# Building a nanobody around a target arginine

An arginine sits in a loop just past an alanine-rich helix of the UPF0235 protein JD78_03286, from Actinomycetes. That charged residue and the small nonpolar side chains nearby form the site for this series of nanobody designs. All structures and outcomes here are computed, and none has been measured in an experiment.

Target sequence: MRITIRVRPGAGRTAVGGEHDGALLVRVSARAVDGKATEAALAAVAGAFGVRRSAVTLVTGATSRTKVVEVDGGTDALLGDLLGR

Starting nanobody: QVQLVESGGGMVQPGGSLRLSCAASGFTFEFYDMSWVRRAPGKGPEWVSVISLWGNRTSYADSVEGRFTISRDNAKNTLYLQMNSLKPEDTALYYCAREVSSKPPKYDYWGQGTQVTVSS

In silico complex, binder last:
């Protein structure tokens, strides 16, 4: 499934949950200005959905805080739960 | 520098148990799925088991399912393999491997391996 995420860098710890304008919030501790923030966000999405890291791929937004990602094995039920946090 | 160091191998009798450890350093351990891969004498590498980055998904080769248990401790940057009911065909050099997030998944780093020998 494809989902839109909103990445918030500078968090004390990584967390996935809540929404911003319909996008799933992903808080990461890595800086947003290098590839580590994107990698941290993709790993966090994989962890939160309980899928393999390779099941999460970036579709768009390599340099944007708003990203579209593909989550192979993601479900609408789990996404709804994460958004409601 | 990425480093993976396996330990816990040894010689055991059939039916015995061993617990392997893999100490990881030089990268953010919880960003990666991790695998155990083994290499029997005269054979190519054989995938044994994989665990997802947060530990909530595991998978095993048919030959070890029910006997081996993979686990990880992300606070200690350590991967484990509990091996029970060992058989002579489990004799191999066991490697801890970091999975690359590609399709299909590949391994970009592994350690020196730890030898497991199962014989009477």
């Amino acid at each position: 499934m494809r989902i839109t995420i909103r990445v918030r860098p500078g968090a004390g710890r990584t967390a996935v949950g809540g929404e911003h304008d319909g996008a799933l919030l992903v808080r990461v501790s890595a800086r947003a200005v290098d590839g580590k923030a994107t990698e941290a966000a993709l790993a966090a999405v994989a962890g939160a959905f309980g899928v393999r890291r390779s099941a999460v791929t970036l579709v768009t937004g390599a340099t944007s805080r708003t990203k579209v990602v593909e989550v192979d094995g993601g479900t609408d039920a789990l996404l709804g739960d994460l958004l409601g946090r | 520098q990425v480093q993976l160091v396996e330990s816990g191998g040894g010689m055991v009798q059939p039916g015995g148990s061993l617990r392997l450890s893999c100490a990881a350093s030089g990268f953010t351990f919880e960003f990666y799925d991790m695998s155990w891969v083994r290499r029997a004498p005269g054979k190519g590498p054989e995938w044994v088991s994989v665990i997802s980055l947060w530990g909530n998904r595991t998978s095993y080769a048919d030959s070890v399912e029910g006997r081996f248990t993979i686990s990880r401790d992300n606070a200690k940057n350590t991967l484990y393999l509990q091996m029970n009911s060992l058989k002579p065909e489990d004799t191999a050099l066991y490697y801890c491997a970091r999975e690359v997030s590609s399709k299909p998944p590949k391994y970009d780093y592994w350690g020196q391996g730890t030898q497991v020998t199962v014989s009477s």

The arginine is target R52. In the starting model, it forms salt bridges with binder D33 and E99 and rests against binder V50, while binder F31, L53 and W54 cover the helix. Each design changes the parent, meaning the best design so far, in its binding loops: CDR1, CDR2 or CDR3.

## 1. L to Y at position 53

Q: Binder L53, in CDR2, nestles against target A43, A46 and R53. With tyrosine there, does the binder become less sticky?

A: Yes, it is predicted to be far less sticky, and the parent stays. No reliable bound arrangement emerges. The space against the helix may be too tight for a rigid ring.

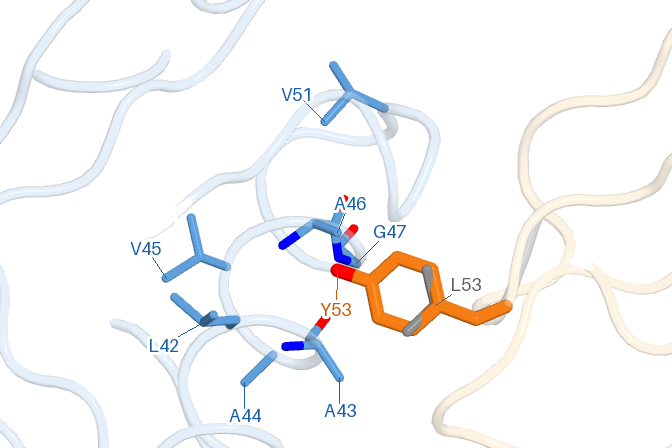
L to Y at position 53, overlaid on the parent's pose near target A43, A46 and G47, with the old side chain gray, the new one orange and target residues blue. These views use one predicted model apiece and draw its polar contacts as dashes; only those that persist from model to model count as bonds in the text.

## 2. D to Q at position 33

Q: Binder D33, in CDR1, pairs with target R52 and hydrogen-bonds to the backbone of target R53. Does glutamine here do anything to binding?

A: Yes, it greatly weakens predicted binding. The variant cannot be placed with confidence. Glutamine is neutral and longer, so it gives up the salt bridge and may also miss the backbone.

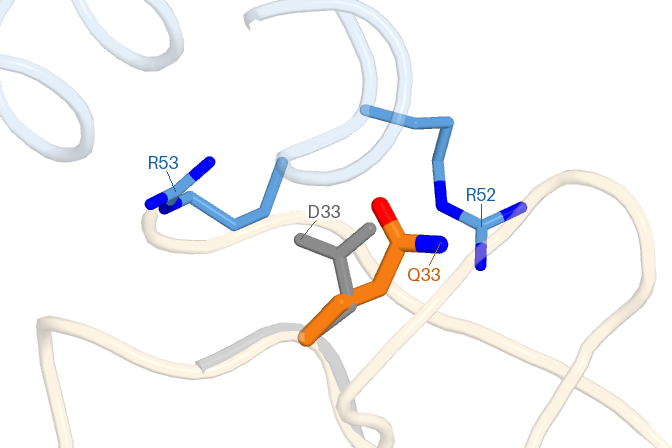
D to Q at position 33, overlaid on the parent's pose beside target R52 and R53.

## 3. E to W at position 99

Q: Binder E99, in CDR3, makes the other salt bridge to target R52. Would you expect tryptophan to loosen the hold?

A: Yes, the modelled hold loosens sharply, leaving no dependable pose. Tryptophan can stack against arginine, but here that apparently cannot replace a negative charge.

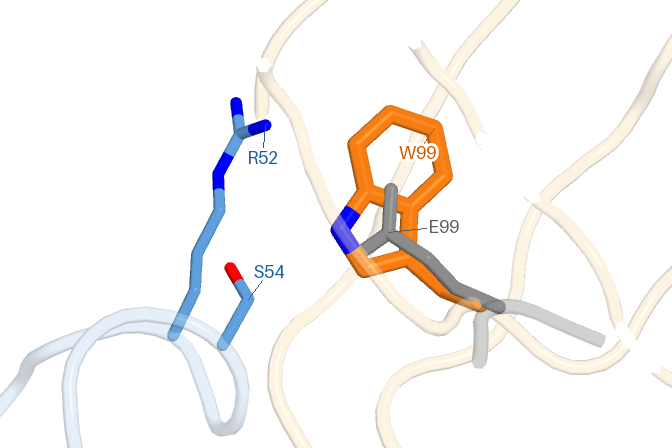
E to W at position 99, with target R52 and S54.

## 4. D to Y at position 33

Q: Tyrosine replaces binder D33, the partner of target R52 and the R53 backbone. Is this a neutral change?

A: No, it is predicted to be highly detrimental. The binder's placement becomes uncertain, probably because tyrosine's hydroxyl cannot do both jobs of the aspartate.

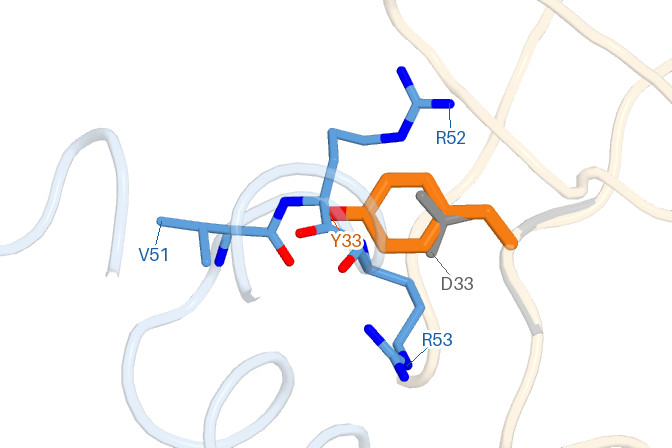
D to Y at position 33, overlaid on the parent's pose near target V51, R52 and R53.

## 5. D to S at position 33, R to Y at position 57

Q: Binder D33 pairs with target R52, and binder R57, in CDR2, hydrogen-bonds to the backbone of target G50. What do serine at 33 and tyrosine at 57 do to binding?

A: They weaken predicted binding severely, and no trustworthy pose remains. Losing the acid could explain this, although the two effects cannot be separated.

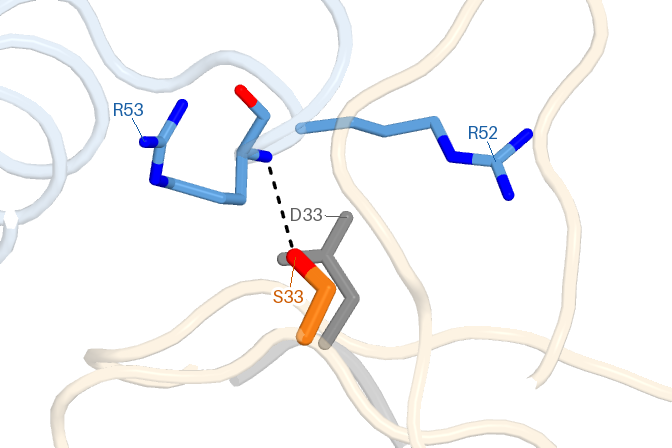
D to S at position 33, with target R52 and R53.

## 6. S to L at position 101

Q: Binder S101, in CDR3, only grazes target R53 and S54. Would a leucine variant bind more weakly than the parent, or more strongly?

A: More weakly, the prediction says. There is no settled pose to inspect, but a purely hydrophobic side chain may be a poor match for this polar patch.

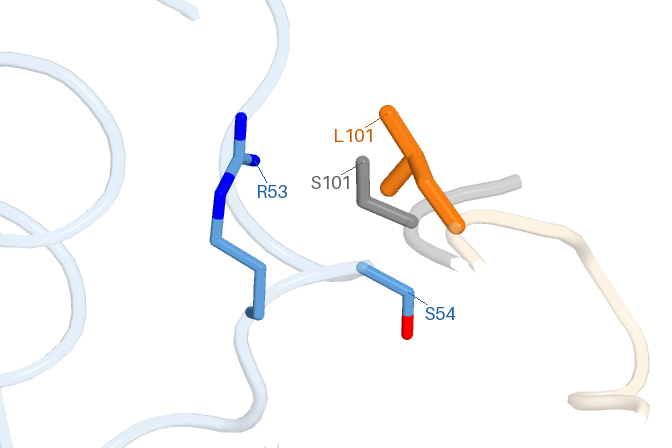
S to L at position 101, with target R53 and S54.

## 7. D to N at position 33, L to I at position 53

Q: Binder D33 engages target R52 and R53, while binder L53 lies against target A43, A46 and R53. With asparagine and isoleucine in their places, is the binder less sticky?

A: Yes, far less sticky in the model, with no clear docking position. Both changes preserve size, so the lost charge, the shifted branch point or both may be responsible.

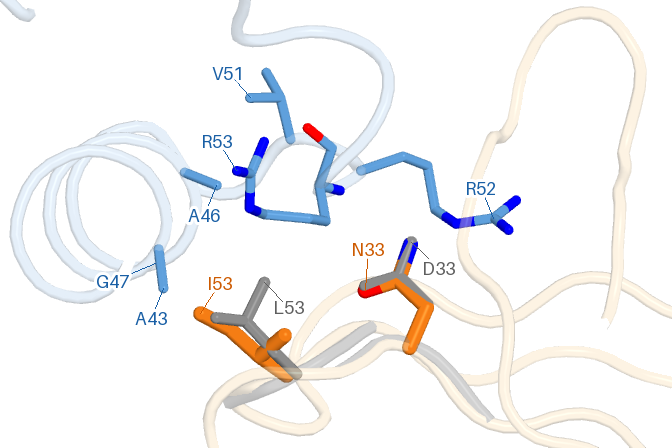
D to N at position 33 and L to I at position 53, overlaid on the parent's pose near target A43, A46, R52 and R53.

## 8. W to N at position 54

Q: Binder W54, in CDR2, covers target A44, G47 and A48. Does asparagine here affect binding at all?

A: Yes, it weakens predicted binding, and the pose becomes unreliable. Those small target residues likely offer a flat surface that a broad ring covers better than a short amide.

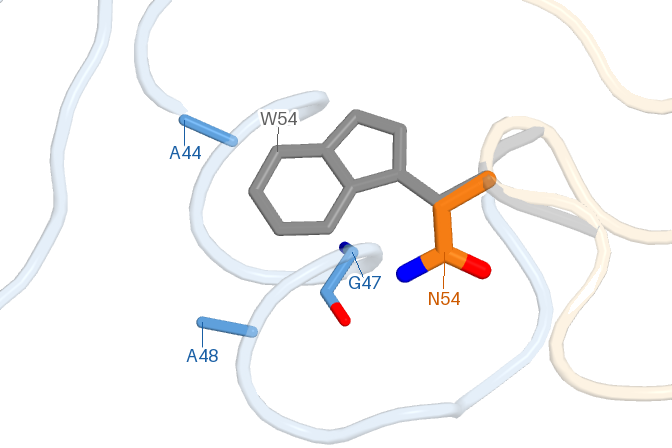
W to N at position 54, overlaid on the parent's pose beside target A44, G47 and A48.

## 9. N to G at position 56

Q: Binder N56, in CDR2, hydrogen-bonds to the backbone of target G47. Would you expect glycine to loosen the hold?

A: No, the computed hold is about the same, and the starting design remains the parent. Glycine makes no lasting contact, and binder W54 trades target A44 and A48 for G50. The hydrogen bond seems dispensable.

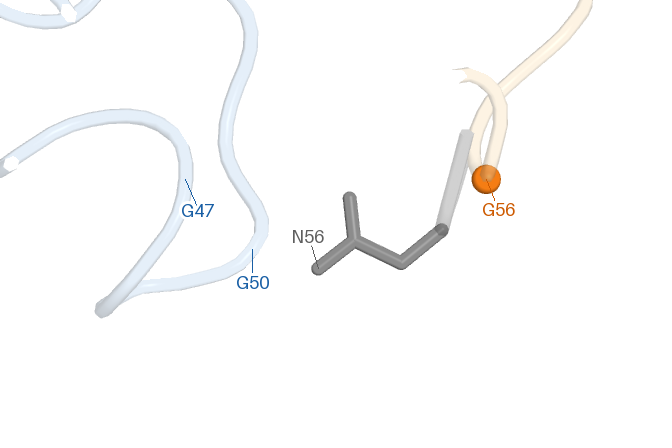
N to G at position 56, with target G47 and G50.

## 10. S to N at position 102, P to Y at position 105

Q: Binder S102 and P105, in CDR3, both brush target S54. Is it neutral to make them asparagine and tyrosine, respectively?

A: No, the pair is predicted to be beneficial, and this becomes the parent. Binder N102 still brushes target S54, and binder Y105 just reaches target R52. The new contacts come from their neighbors: binder S101 forms a backbone-to-backbone hydrogen bond with target S54, and binder P104 settles against the same residue. The loop may sit better, though this design alone cannot credit either change.

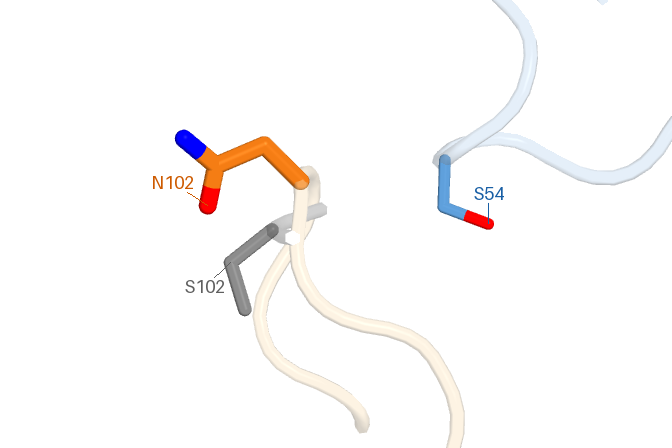
S to N at position 102, with target S54.

## 11. E to R at position 99

Q: Binder E99 forms a salt bridge with target R52. What does swapping it for arginine do?

A: It weakens predicted binding drastically. No convincing complex emerges, plausibly because two positive charges now face each other.

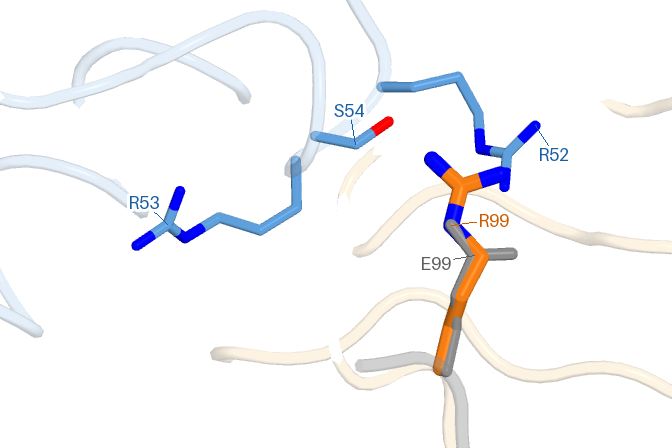
E to R at position 99, overlaid on the parent's pose near target R52, R53 and S54.

## 12. S to H at position 101

Q: Binder S101 now leans on target R53 and shares a backbone hydrogen bond with target S54. Would a histidine variant bind more weakly or more strongly?

A: More strongly, by prediction, and it becomes the parent. Binder H101 hydrogen-bonds to target E39 and lies against both E39 and R53, while the S54 bond drops away. Histidine seems to combine reach with a polar group that leucine lacks, although leucine was tried on a different parent.

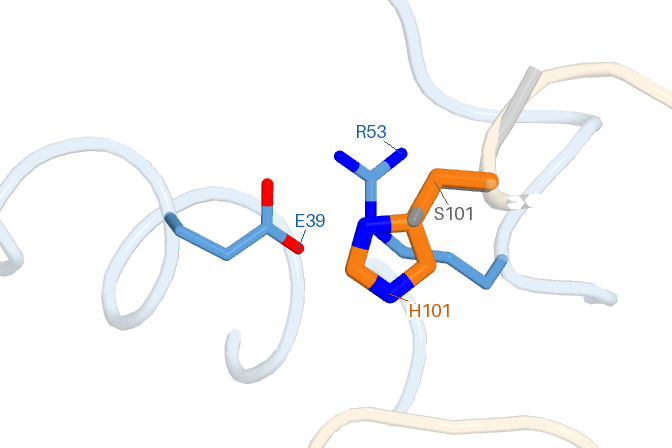
S to H at position 101, with target E39 and R53.

## 13. E to D at position 30

Q: Binder E30, in CDR1, has only glancing contact with target A43. With aspartate, does the binder become less sticky?

A: No, it is predicted to be about equally sticky, so the parent stays. The shorter acid also skims target A43, suggesting that length matters little at this edge.

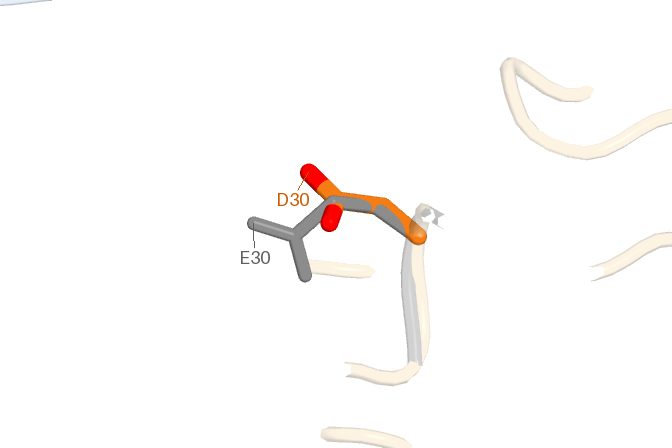
E to D at position 30, with no target residue close enough to draw.

## 14. N to L at position 56

Q: Leucine replaces binder N56, which hydrogen-bonds to the backbone of target G47. Does that do anything to binding?

A: Yes, predicted binding is much weaker. Leucine touches target G50, binder L53 gains contact with target A46, and binder N102 bonds to target R53, while binder F31 loses target E39. These contacts do not readily explain the drop, since glycine also lacks the G47 bond. Perhaps this turn needs a backbone shape that asparagine and glycine adopt more easily than leucine.

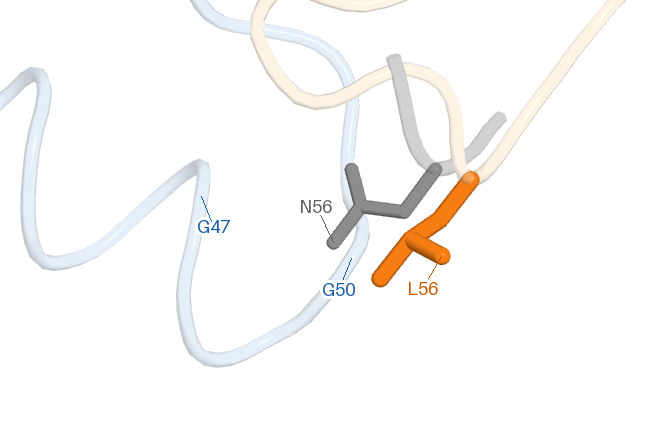
N to L at position 56, with target G47 and G50.

## 15. N to S at position 102

Q: Binder N102 lightly touches target S54. Would you expect a return to serine to loosen the hold?

A: No, the modelled hold tightens, making this the parent. Serine touches target S54 just as lightly, and binder D33 loses some packing against target R53, so the contacts leave the gain unexplained. The result hints that Y105 is the useful change in design 10.

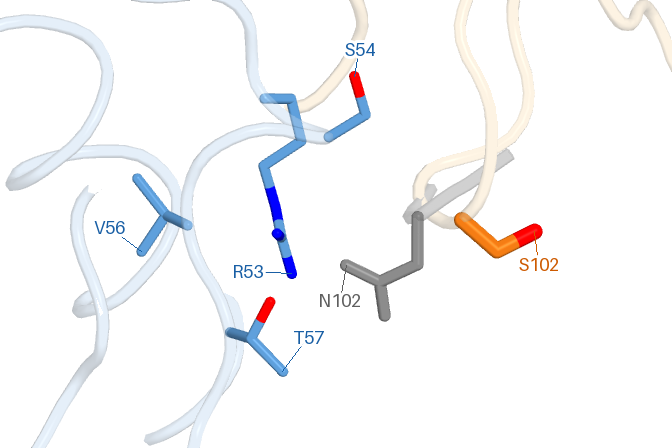
N to S at position 102, with target R53, S54, V56 and T57.

## 16. E to D at position 99

Q: Binder E99 pairs its charge with target R52. Is aspartate a neutral change for binding?

A: No, it is computed to be very detrimental. Binder D99 hardly reaches target R52, and the salt bridge is gone. Binder D33 regains packing against target R53, but binder R57 now brings a positive charge close to target R52. Position 99 apparently needs length as well as charge.

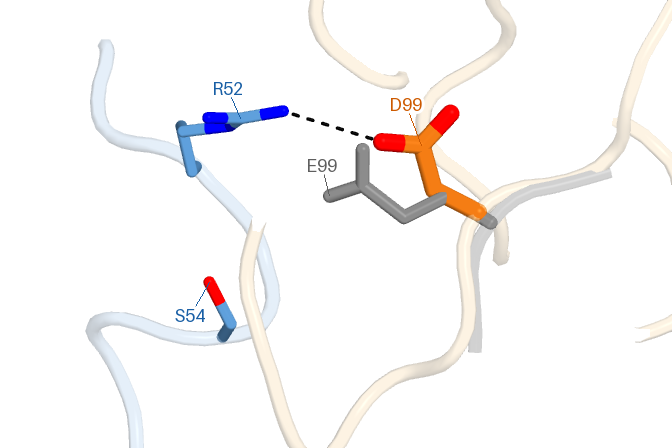
E to D at position 99, with target R52 and S54.

## 17. D to W at position 33, H to D at position 101

Q: Binder D33 holds target R52 and the R53 backbone, and binder H101 contacts target E39 and R53. What do tryptophan at 33 and aspartate at 101 do to binding?

A: They weaken it in the prediction. Binder W33 lies against target V51 and R52 and bonds to the V51 backbone, while binder D101 hydrogen-bonds to target S54. Elsewhere, binder L53 trades target A43 for A46 and G47, and binder W54 reaches target T14. Binder F31 loses target A40, and binder V50 loses target R52. The rearranged contacts probably fail to repay the lost salt bridge and E39 bond, but neither change can be blamed alone.

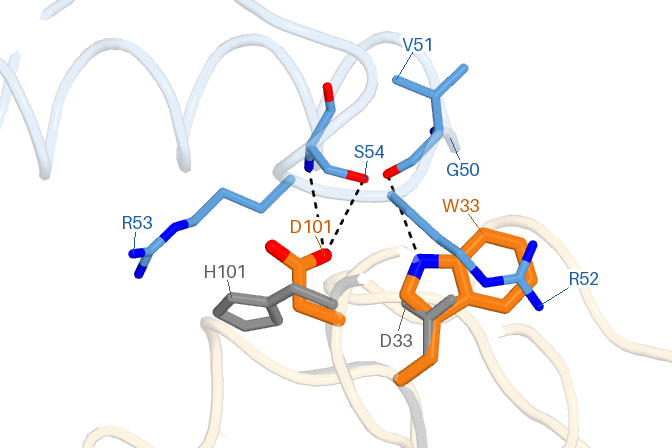
D to W at position 33 and H to D at position 101, with the parent overlaid on the new pose near target V51, R52, R53 and S54.

## 18. T to S at position 28, D to S at position 33

Q: Binder T28, in CDR1, grazes target K36, and binder D33 pairs with target R52. With serine at both positions, would binding be weaker or stronger?

A: Far weaker, according to the model, and the parent stays. The binder finds no reliable placement. Losing D33 is the likelier cause, given the other designs that replace it, though the change at 28 is never tested alone.

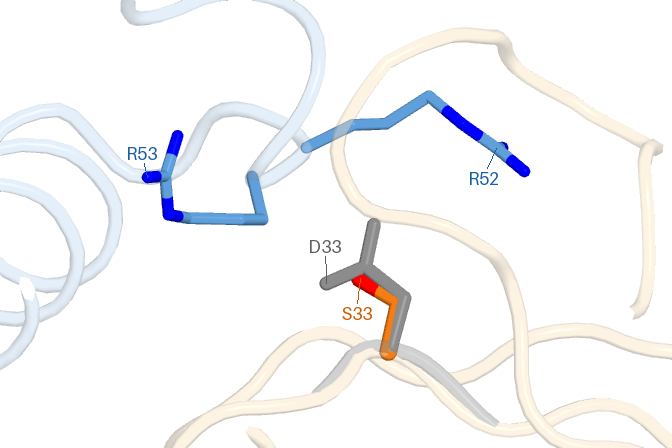
D to S at position 33, beside target R52 and R53.

## What this target wants from a binder

Design 15 is the best overall, with a confidently predicted interface that ranks far above the start. It carries two net changes: S to H at position 101 and P to Y at position 105.

Final nanobody: QVQLVESGGGMVQPGGSLRLSCAASGFTFEFYDMSWVRRAPGKGPEWVSVISLWGNRTSYADSVEGRFTISRDNAKNTLYLQMNSLKPEDTALYYCAREVHSKPYKYDYWGQGTQVTVSS

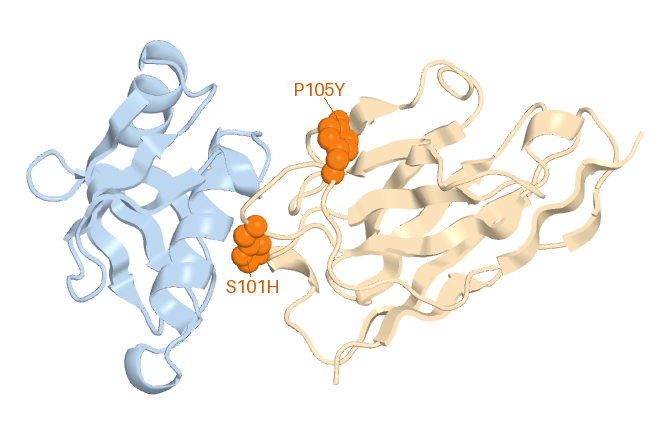
The whole final complex, with the target pale blue, the binder pale orange and side chains that differ from the start as orange spheres.

The predictions favor two binder acids around target R52, supported by binder V50: aspartate at 33, which also bonds to the target R53 backbone, and the longer glutamate at 99. Every design that replaces either one fares worse, even when the charge is kept.

Along the target helix, they favor hydrophobic cover from binder F31, L53 and W54, although F31 is never varied. Tyrosine at 53 and asparagine at 54 are both disfavored. Binder position 56 accepts asparagine or glycine, while leucine is one to avoid.

In CDR3, the predictions favor histidine at 101, a polar ring able to reach target E39 and R53, and disfavor leucine there. They prefer serine to asparagine at 102, and tyrosine at 105 probably helps indirectly, by influencing how the loop sits.